# Substitutions in an antibody Fv against a DUF503 protein

The target was a bacterial DUF503 domain-containing protein.

Target sequence: MIIGVLTLDFFLAYSHSLKEKRRFINSFIGRIQHRFNVSVSEVDFQDSWQRARIAVALVNSEGSMVRQVMDKILAEANDYPEAVLSGHKLDLY

Starting Fv, numbered sequentially along each chain: VH: QVQLQQSGAELARPGASVKLSCKASGYTFTDHWMQWLKQRPGQGLEWIGAIYPGFDVTKFTQKFKDKATLTADKSSTTAYMQLSSLASEDSAVYYCARGRRGSLKFAYWGQGTTLTVSS VL: QAVVTQESALTTSPGETVTLTCRSSTGAVDEDNYPNWVQEKPDHLFTGLIGGTSNRAPGVPARFSGSLIGDKAALIITGAQTEDEAIYFCALYYSPHWVFGGGTKLTVL

Modelled complex:
Amino acid sequence: MIIGVLTLDFFLAYSHSLKEKRRFINSFIGRIQHRFNVSVSEVDFQDSWQRARIAVALVNSEGSMVRQVMDKILAEANDYPEAVLSGHKLDLY
Amino acid sequence: QVQLQQSGAELARPGASVKLSCKASGYTFTDHWMQWLKQRPGQGLEWIGAIYPGFDVTKFTQKFKDKATLTADKSSTTAYMQLSSLASEDSAVYYCARGRRGSLKFAYWGQGTTLTVSS
Amino acid sequence: QAVVTQESALTTSPGETVTLTCRSSTGAVDEDNYPNWVQEKPDHLFTGLIGGTSNRAPGVPARFSGSLIGDKAALIITGAQTEDEAIYFCALYYSPHWVFGGGTKLTVL
């Protein structure tokens, strides 16, 4: 059993409110949940207008499958005109 | 006031490389996307890609992924675009542009750099 | 693959209202395309006018407005001026890149 956790750090240079950030967060989480069978949530910086940390979790029998799905999700994370993917980390357990 | 000053005209041979520059002033260079565009004579604009100097993150149109390399020098507040394996279709005017809030992605523009590729 | 289509040319008169449109080959234009409008005046003088469908850039005259009309993005010039004679480009976001239309040459007679 392999548990993968992908942590994504976003910076929203032009966000000036939690409402603007929440629009991005809801769009990203919804897109990932629609396309992938994963658990996804904002896990830090909830009070910041410009920072977000999102975690994505996946369970599979094979680590190669976890990496493939997480690579696709990472590509999606680079897909937003208002957001900068400032960091990411994949942990396997 | 935001200013984007681009390098002067370039003449190059097919197969060569060229490095174009965009010197930024009047704002915090690391806090904004810098975008690059191509305009051929009698044609519209093509978006090449962008760099965010604060995190050194880049994005590209697929067509340009292997043609263009984007870099930024924070100390000189200058963005660079290197074009490789030059061909006649690379002859164009190249622009840098900066976005701002309100989803204004092409708010401020440089004056353009003309590249001519000829044998 | 996406194609952004604009009128190639439009003619108007000072004081008239003119609407420029921007159509997507992939379907209806919406706010997730982040419609942007850019003005080109002679000698490659580019200025951003509108972003995110309707957000006017600072210093852009109030006669310029942006909206979604039907399936298209629109730039509306209410009370056109002779200085508005220019080429107007629309840009639409198709994740992760931008596509520009061919531009509309606006003539003000």

All structures and binding effects were computed rather than measured, and could be mistaken.

## 1. Light-chain P96K

The first candidate replaced light-chain Pro96 in CDR-L3, whose contacts were unknown because the starting design had no reliable pose. Put simply, P96K was predicted to make the Fv stick more tightly, and it became the working design. Lys96 lay against target Asp79 and formed a backbone hydrogen bond to it. Proline lacks an amide hydrogen and restricts the backbone, so its removal may have mattered as much as the added charge.

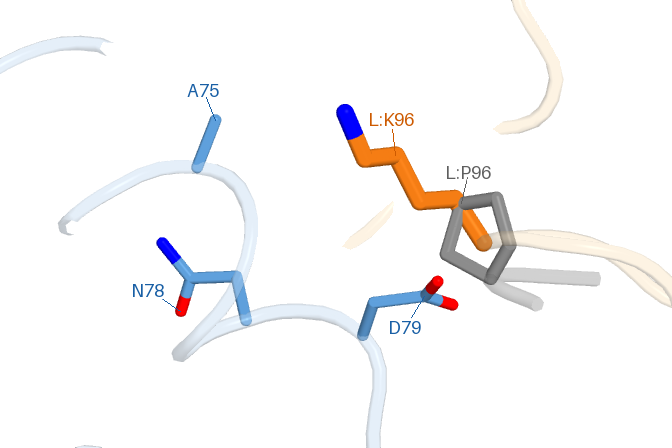
Light-chain P96K, with the old side chain gray, the new one orange, and target Ala75, Asn78 and Asp79 blue. These views use one predicted model apiece and draw its polar contacts as dashes; the discussion ignores those that don't recur across predictions.

## 2. Light-chain Y93F

Light-chain Tyr93, also in CDR-L3, hydrogen-bonded to target Asp79 and rested against target Pro81. The thing to know about Y93F was that it weakened the modelled interaction, so it was set aside. The Fv could no longer be placed reliably. Phenylalanine lacks only the hydroxyl, which suggested that the bond to Asp79 mattered in this background.

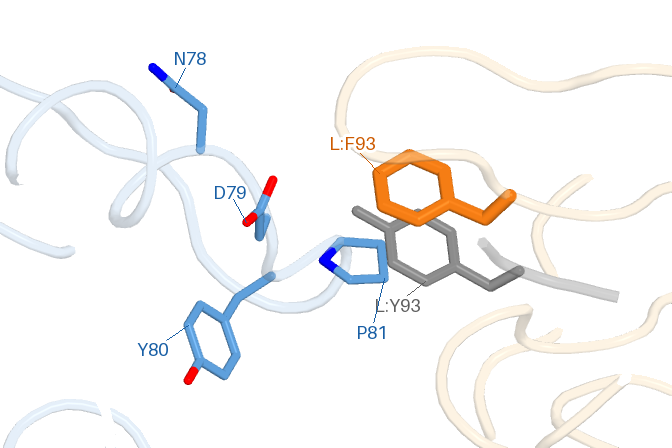
Light-chain Y93F beside target Asn78, Asp79, Tyr80 and Pro81.

## 3. Light-chain K96L

This substitution put leucine in place of light-chain Lys96, which touched target Asp79. Predicted binding after K96L was far worse than that of the working design, and lysine stayed. No dependable pose emerged. Leucine also has an amide hydrogen, so removing proline was apparently not enough, and a positive side chain probably suited the acidic neighbor better.

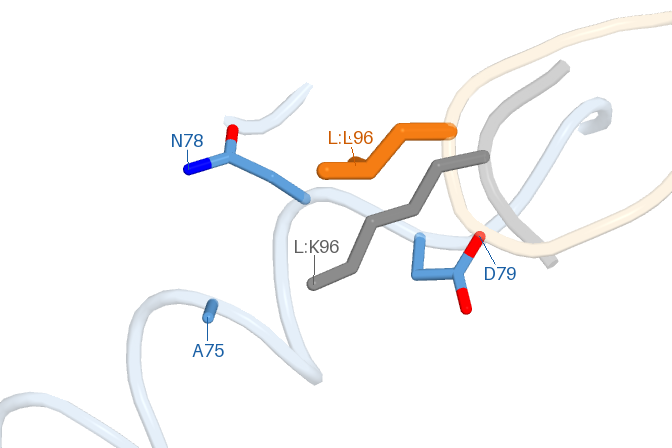
Light-chain K96L with target Ala75, Asn78 and Asp79.

## 4. Heavy-chain R101Y

Heavy-chain Arg101 in CDR-H3 lay against target Tyr14 and His16 and hydrogen-bonded to the histidine. The computed consequence of R101Y for complex formation was a loss, so arginine was retained. The candidate had no convincing pose. A rigid ring presumably could not reproduce the reach and hydrogen-bond geometry of arginine at this target loop.

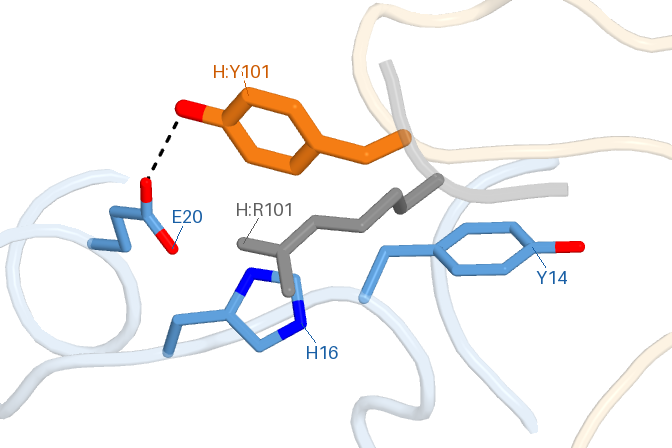
Heavy-chain R101Y near target Tyr14, His16 and Glu20.

## 5. Heavy-chain Y52P

Heavy-chain Tyr52 in CDR-H2 covered a nonpolar patch formed by target Phe11, Ala13 and Val84. The bottom line on Y52P was much poorer predicted binding, and it was dropped. The Fv's position became uncertain. Proline probably gave up the broad aromatic contact and may also have distorted the loop.

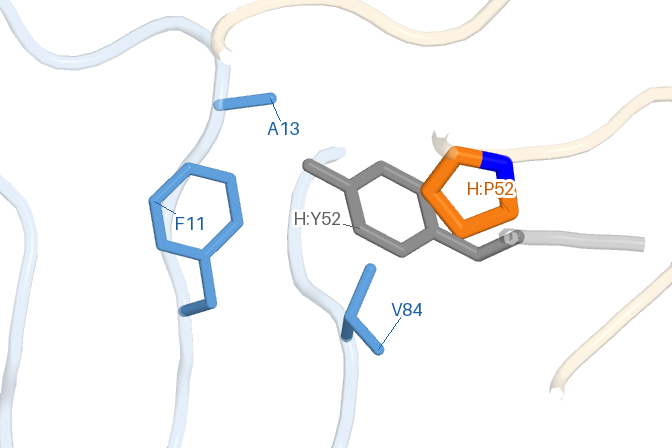
Heavy-chain Y52P with target Phe11, Ala13 and Val84.

## 6. Heavy-chain K105V and light-chain Y93F

Heavy-chain Lys105 in CDR-H3 touched target Pro81, hydrogen-bonded to its backbone and formed a salt bridge with target Glu82. Light-chain Tyr93 still contacted target Asp79 and Pro81. The variant combining K105V and Y93F looked like a better binder in the prediction, and both substitutions entered the working design.

Val105 made no consistent target contact, while Phe93 lay against Asp79 and Pro81. Heavy-chain Ser103 gained a backbone hydrogen bond to Glu82, light-chain Trp98 met Pro81, and light-chain Lys96 lost its contacts with Asp79. Since Y93F alone had been unfavorable, K105V appeared to make the difference, at least alongside Phe93. The smaller side chain may have let neighboring residues settle around the target loop.

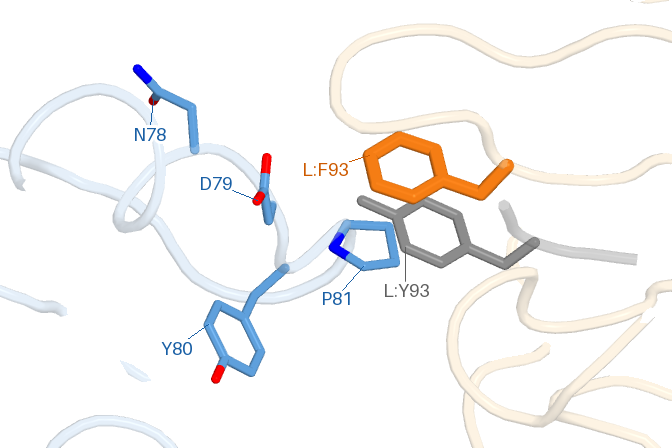
Light-chain Y93F with target Asn78, Asp79, Tyr80 and Pro81.

## 7. Heavy-chain V57D

Heavy-chain Val57 in CDR-H2 sat against target Val84. In short, V57D was expected to make the Fv stick far less tightly, and valine was kept. No reliable complex was found. The likely cost was stripping water from a carboxylate beside a nonpolar side chain that offered nothing in return.

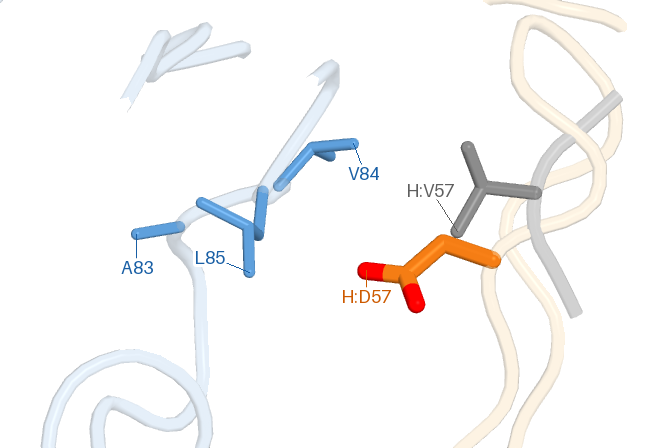
Heavy-chain V57D beside target Ala83, Val84 and Leu85.

## 8. Heavy-chain R101L and light-chain Y34E

Heavy-chain Arg101 now formed a salt bridge with target Glu20 besides contacting Tyr14 and His16. Light-chain Tyr34 in CDR-L1 leaned on target Pro81. The main finding on R101L with Y34E was a greatly weakened predicted interaction, and neither was adopted. The pose was unresolved. Losing either arginine's polar bonds or the ring against proline could have been responsible.

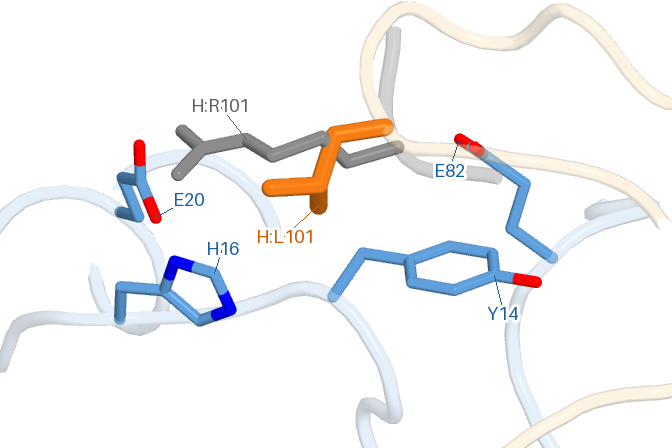
Heavy-chain R101L, overlaid on the earlier design's pose, with target Tyr14, His16, Glu20 and Glu82.

## 9. Heavy-chain R101I and light-chain F93L

This candidate replaced heavy-chain Arg101, the partner of target Tyr14, His16 and Glu20, and light-chain Phe93, which touched target Asp79 and Pro81. Computed binding after R101I and F93L was far below that of the working design, which stood unchanged. There was no trustworthy pose. Isoleucine cannot supply arginine's charge or side-chain hydrogen bonds, but its effect could not be separated from that of F93L.

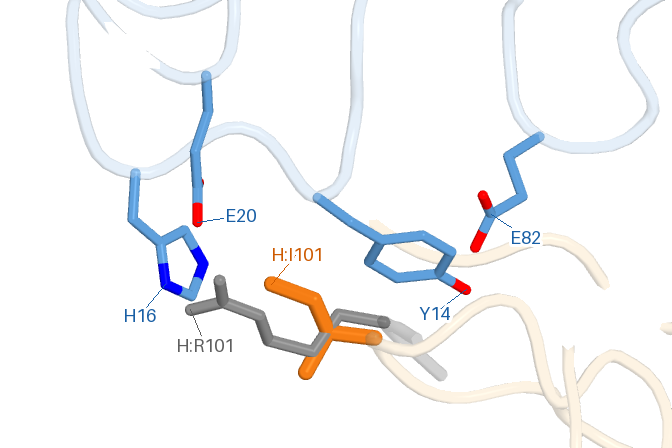
Heavy-chain R101I, placed on the earlier design's pose, near target Tyr14, His16, Glu20 and Glu82.

## 10. Heavy-chain F55M

Heavy-chain Phe55 in CDR-H2 lay across the target strand residues Phe11, Val84 and Ser86. For complex formation, F55M meant a predicted loss, and it was not kept. Met55 touched the same residues, so the contacts did not explain the result. A flat, rigid ring may fit this surface better than a flexible chain.

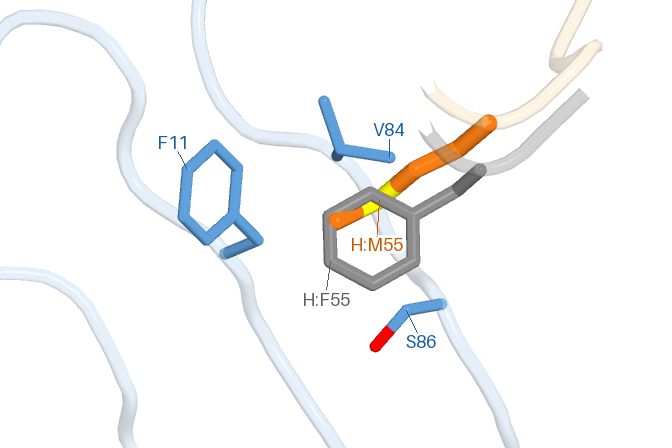
Heavy-chain F55M with target Phe11, Val84 and Ser86.

## 11. Light-chain F93K

Light-chain Phe93 rested against target Asp79 and Pro81. The upshot of F93K was improved predicted binding, and it joined the working design. Lys93 kept both contacts. In the heavy chain, Trp33 and Lys59 gained hydrogen bonds to the backbones of target Ala83 and Asn78, respectively, and Gly102 gained a backbone hydrogen bond to target Glu82. Meanwhile, heavy-chain Tyr52 left target Ala13, heavy-chain Gly99 lost its backbone bond to target Tyr14, and heavy-chain Arg101 stopped packing against target His16.

Lysine's charge may have suited this acidic stretch, although no salt bridge from it appeared. The rearranged hydrogen bonds could also have contributed.

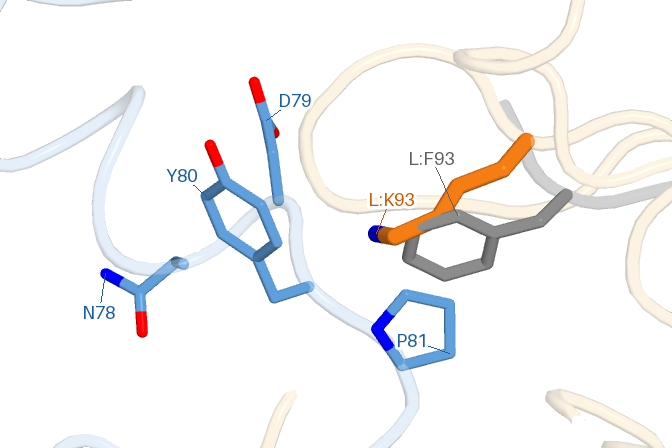
Light-chain F93K beside target Asn78, Asp79, Tyr80 and Pro81.

## 12. Heavy-chain V105Q

By this stage heavy-chain Val105 touched target Pro81. The V105Q variant was modelled as a much worse binder than the working design, so valine stayed. Gln105 still reached Pro81, but the hydrogen bond from heavy-chain Trp33 to the target Ala83 backbone disappeared. Together with the earlier lysine, this hinted that long polar side chains here disturbed the surrounding fit.

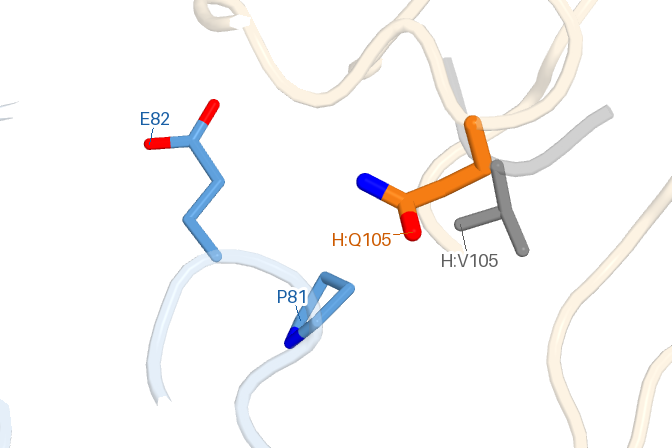
Heavy-chain V105Q with target Pro81 and Glu82.

## 13. Heavy-chain R100K and light-chain Y34V

Heavy-chain Arg100 in CDR-H3 only grazed target Tyr14, while light-chain Tyr34 lay against target Pro81. Put plainly, R100K with Y34V was predicted to loosen binding greatly, and the pair was discarded. The Fv found no clear placement. Valine may have been too short to cover Pro81, or Arg100 may have supported its own loop; the candidate did not distinguish these possibilities.

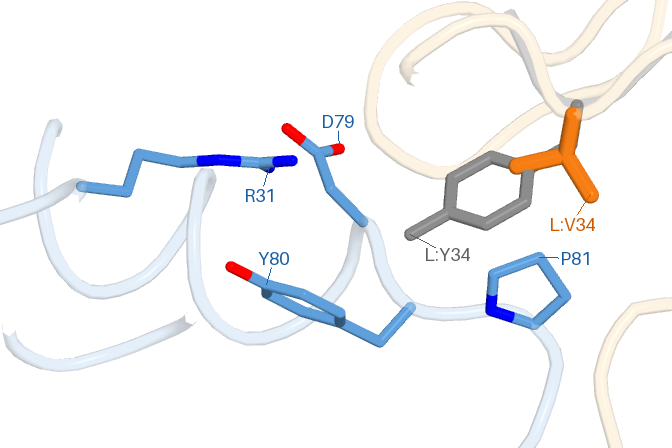
Light-chain Y34V, overlaid on the earlier design's pose, with target Arg31, Asp79, Tyr80 and Pro81.

## 14. Heavy-chain G99M

Heavy-chain Gly99 in CDR-H3 made only marginal contact with target Tyr14. The key point about G99M was that it sharply weakened the computed interaction, so glycine remained. No credible pose was obtained. So slight a contact hardly explained this, and the loop may have needed glycine's small size or backbone freedom.

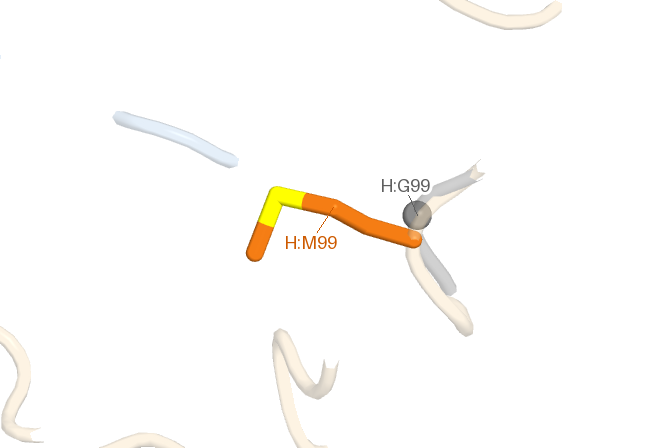
Heavy-chain G99M on the earlier design's pose, with no target residue close enough to draw.

## 15. Heavy-chain G99L

The same heavy-chain Gly99, at the fringe of target Tyr14, was next changed to leucine. Expected binding after G99L was far worse than that of the working design, and it was dropped. The pose was again uncertain. Similar results for branched and unbranched side chains supported the idea that the loop could not accommodate bulk here.

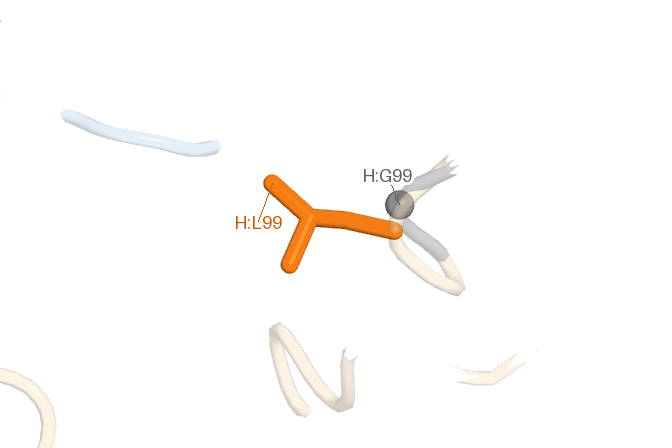
Heavy-chain G99L on the earlier design's pose, with no target residue within drawing range.

## 16. Light-chain Y34L

Light-chain Tyr34, which rested on target Pro81, was now changed alone. The predicted consequence of Y34L was a large loss in complex formation, and tyrosine was retained. Leu34 had no lasting target contact, and the pose shifted. Heavy-chain Trp33 traded its bond to target Ala83 for packing and a backbone hydrogen bond with target Tyr14, and heavy-chain Lys59 bonded to the backbone of target Tyr80. Heavy-chain Phe55 and Val57 lost target Phe11 and Val84, respectively. The tyrosine therefore seemed to help orient the whole Fv.

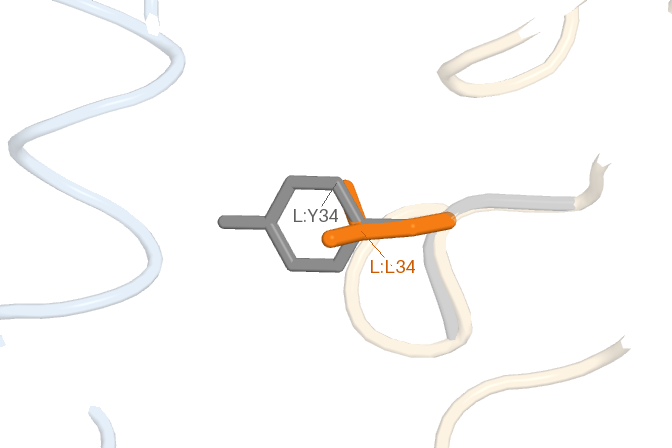
Light-chain Y34L, with the old binder laid onto the new pose and no target residue near enough to draw.

## 17. Heavy-chain H32V

Heavy-chain His32 in CDR-H1 lay against target Tyr14 and hydrogen-bonded to it. The bottom line on H32V was far poorer modelled binding, so histidine stayed. The complex had no well-defined arrangement. Valine offers neither a ring nor a polar side-chain atom, and probably could not replace either contact.

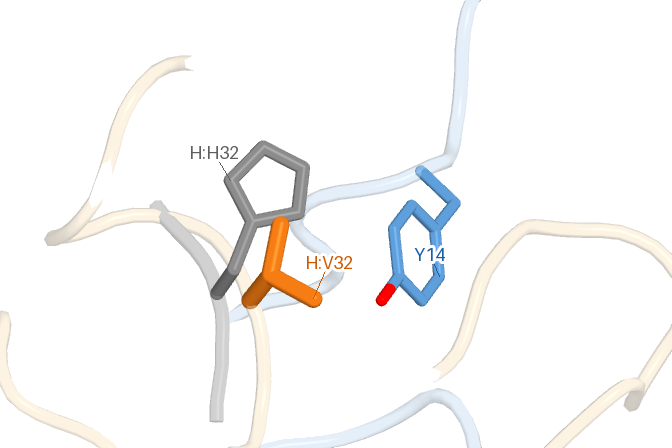
Heavy-chain H32V beside target Tyr14.

## 18. Heavy-chain F55L and light-chain S95N

Heavy-chain Phe55 covered target Phe11, Val84 and Ser86, and light-chain Ser95 in CDR-L3 hydrogen-bonded to target Asp79. The variant with F55L and S95N looked like a much worse binder in the prediction and was not carried forward. It could not be positioned reliably. A need for the ring would agree with F55M, but the larger asparagine might also have disrupted the bond to Asp79.

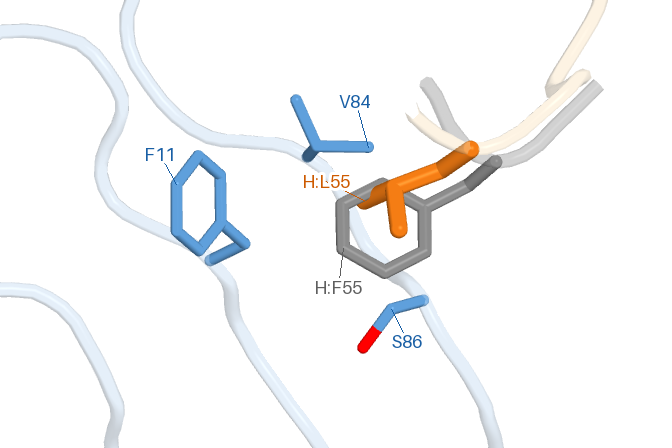
Heavy-chain F55L with target Phe11, Val84 and Ser86.

## The resulting design and what the predictions favored

The best design was candidate 11, which differed from the start by heavy-chain K105V and light-chain Y93K and P96K. Its predicted binding was far better than that of the starting Fv, with moderate confidence in the interface.

Final sequence: VH: QVQLQQSGAELARPGASVKLSCKASGYTFTDHWMQWLKQRPGQGLEWIGAIYPGFDVTKFTQKFKDKATLTADKSSTTAYMQLSSLASEDSAVYYCARGRRGSLVFAYWGQGTTLTVSS VL: QAVVTQESALTTSPGETVTLTCRSSTGAVDEDNYPNWVQEKPDHLFTGLIGGTSNRAPGVPARFSGSLIGDKAALIITGAQTEDEAIYFCALKYSKHWVFGGGTKLTVL

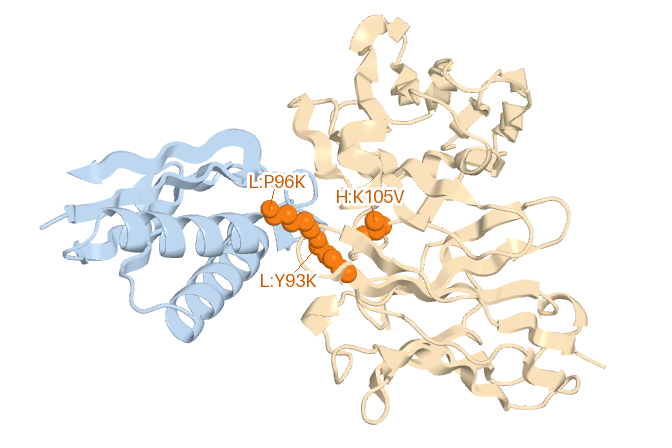
The whole final complex, with the target pale blue, the binder pale orange, and side chains that differ from the start as orange spheres.

The predictions favored nonpolar cover for the target's strands: aromatic heavy-chain Tyr52 and Phe55 over Phe11 and Val84, with heavy-chain Val57 and Trp33 also against Val84. Around target Tyr14 they favored side chains that both pack and hydrogen-bond, namely heavy-chain His32 and Arg101, the latter also reaching target His16 and Glu20.

Target Pro81 was best served by aromatic light-chain Tyr34 and compact heavy-chain Val105, while heavy-chain Gly102 and Ser103 hydrogen-bonded to target Glu82. Near target Asp79, lysine was preferred at light-chain positions 93 and 96, although Lys96 ended up against target Ala75. Light-chain Ser95 supplied a hydrogen bond to Asp79, and light-chain Asp32, never varied, formed salt bridges with target Arg31 and Arg35.

In the heavy chain, the predictions argued against bulk at position 99, proline at 52, negative charge at 57, long polar side chains at 105, and replacing His32 or Arg101. They also disfavored exchanging the rings of heavy-chain Phe55 or light-chain Tyr34 for aliphatic side chains.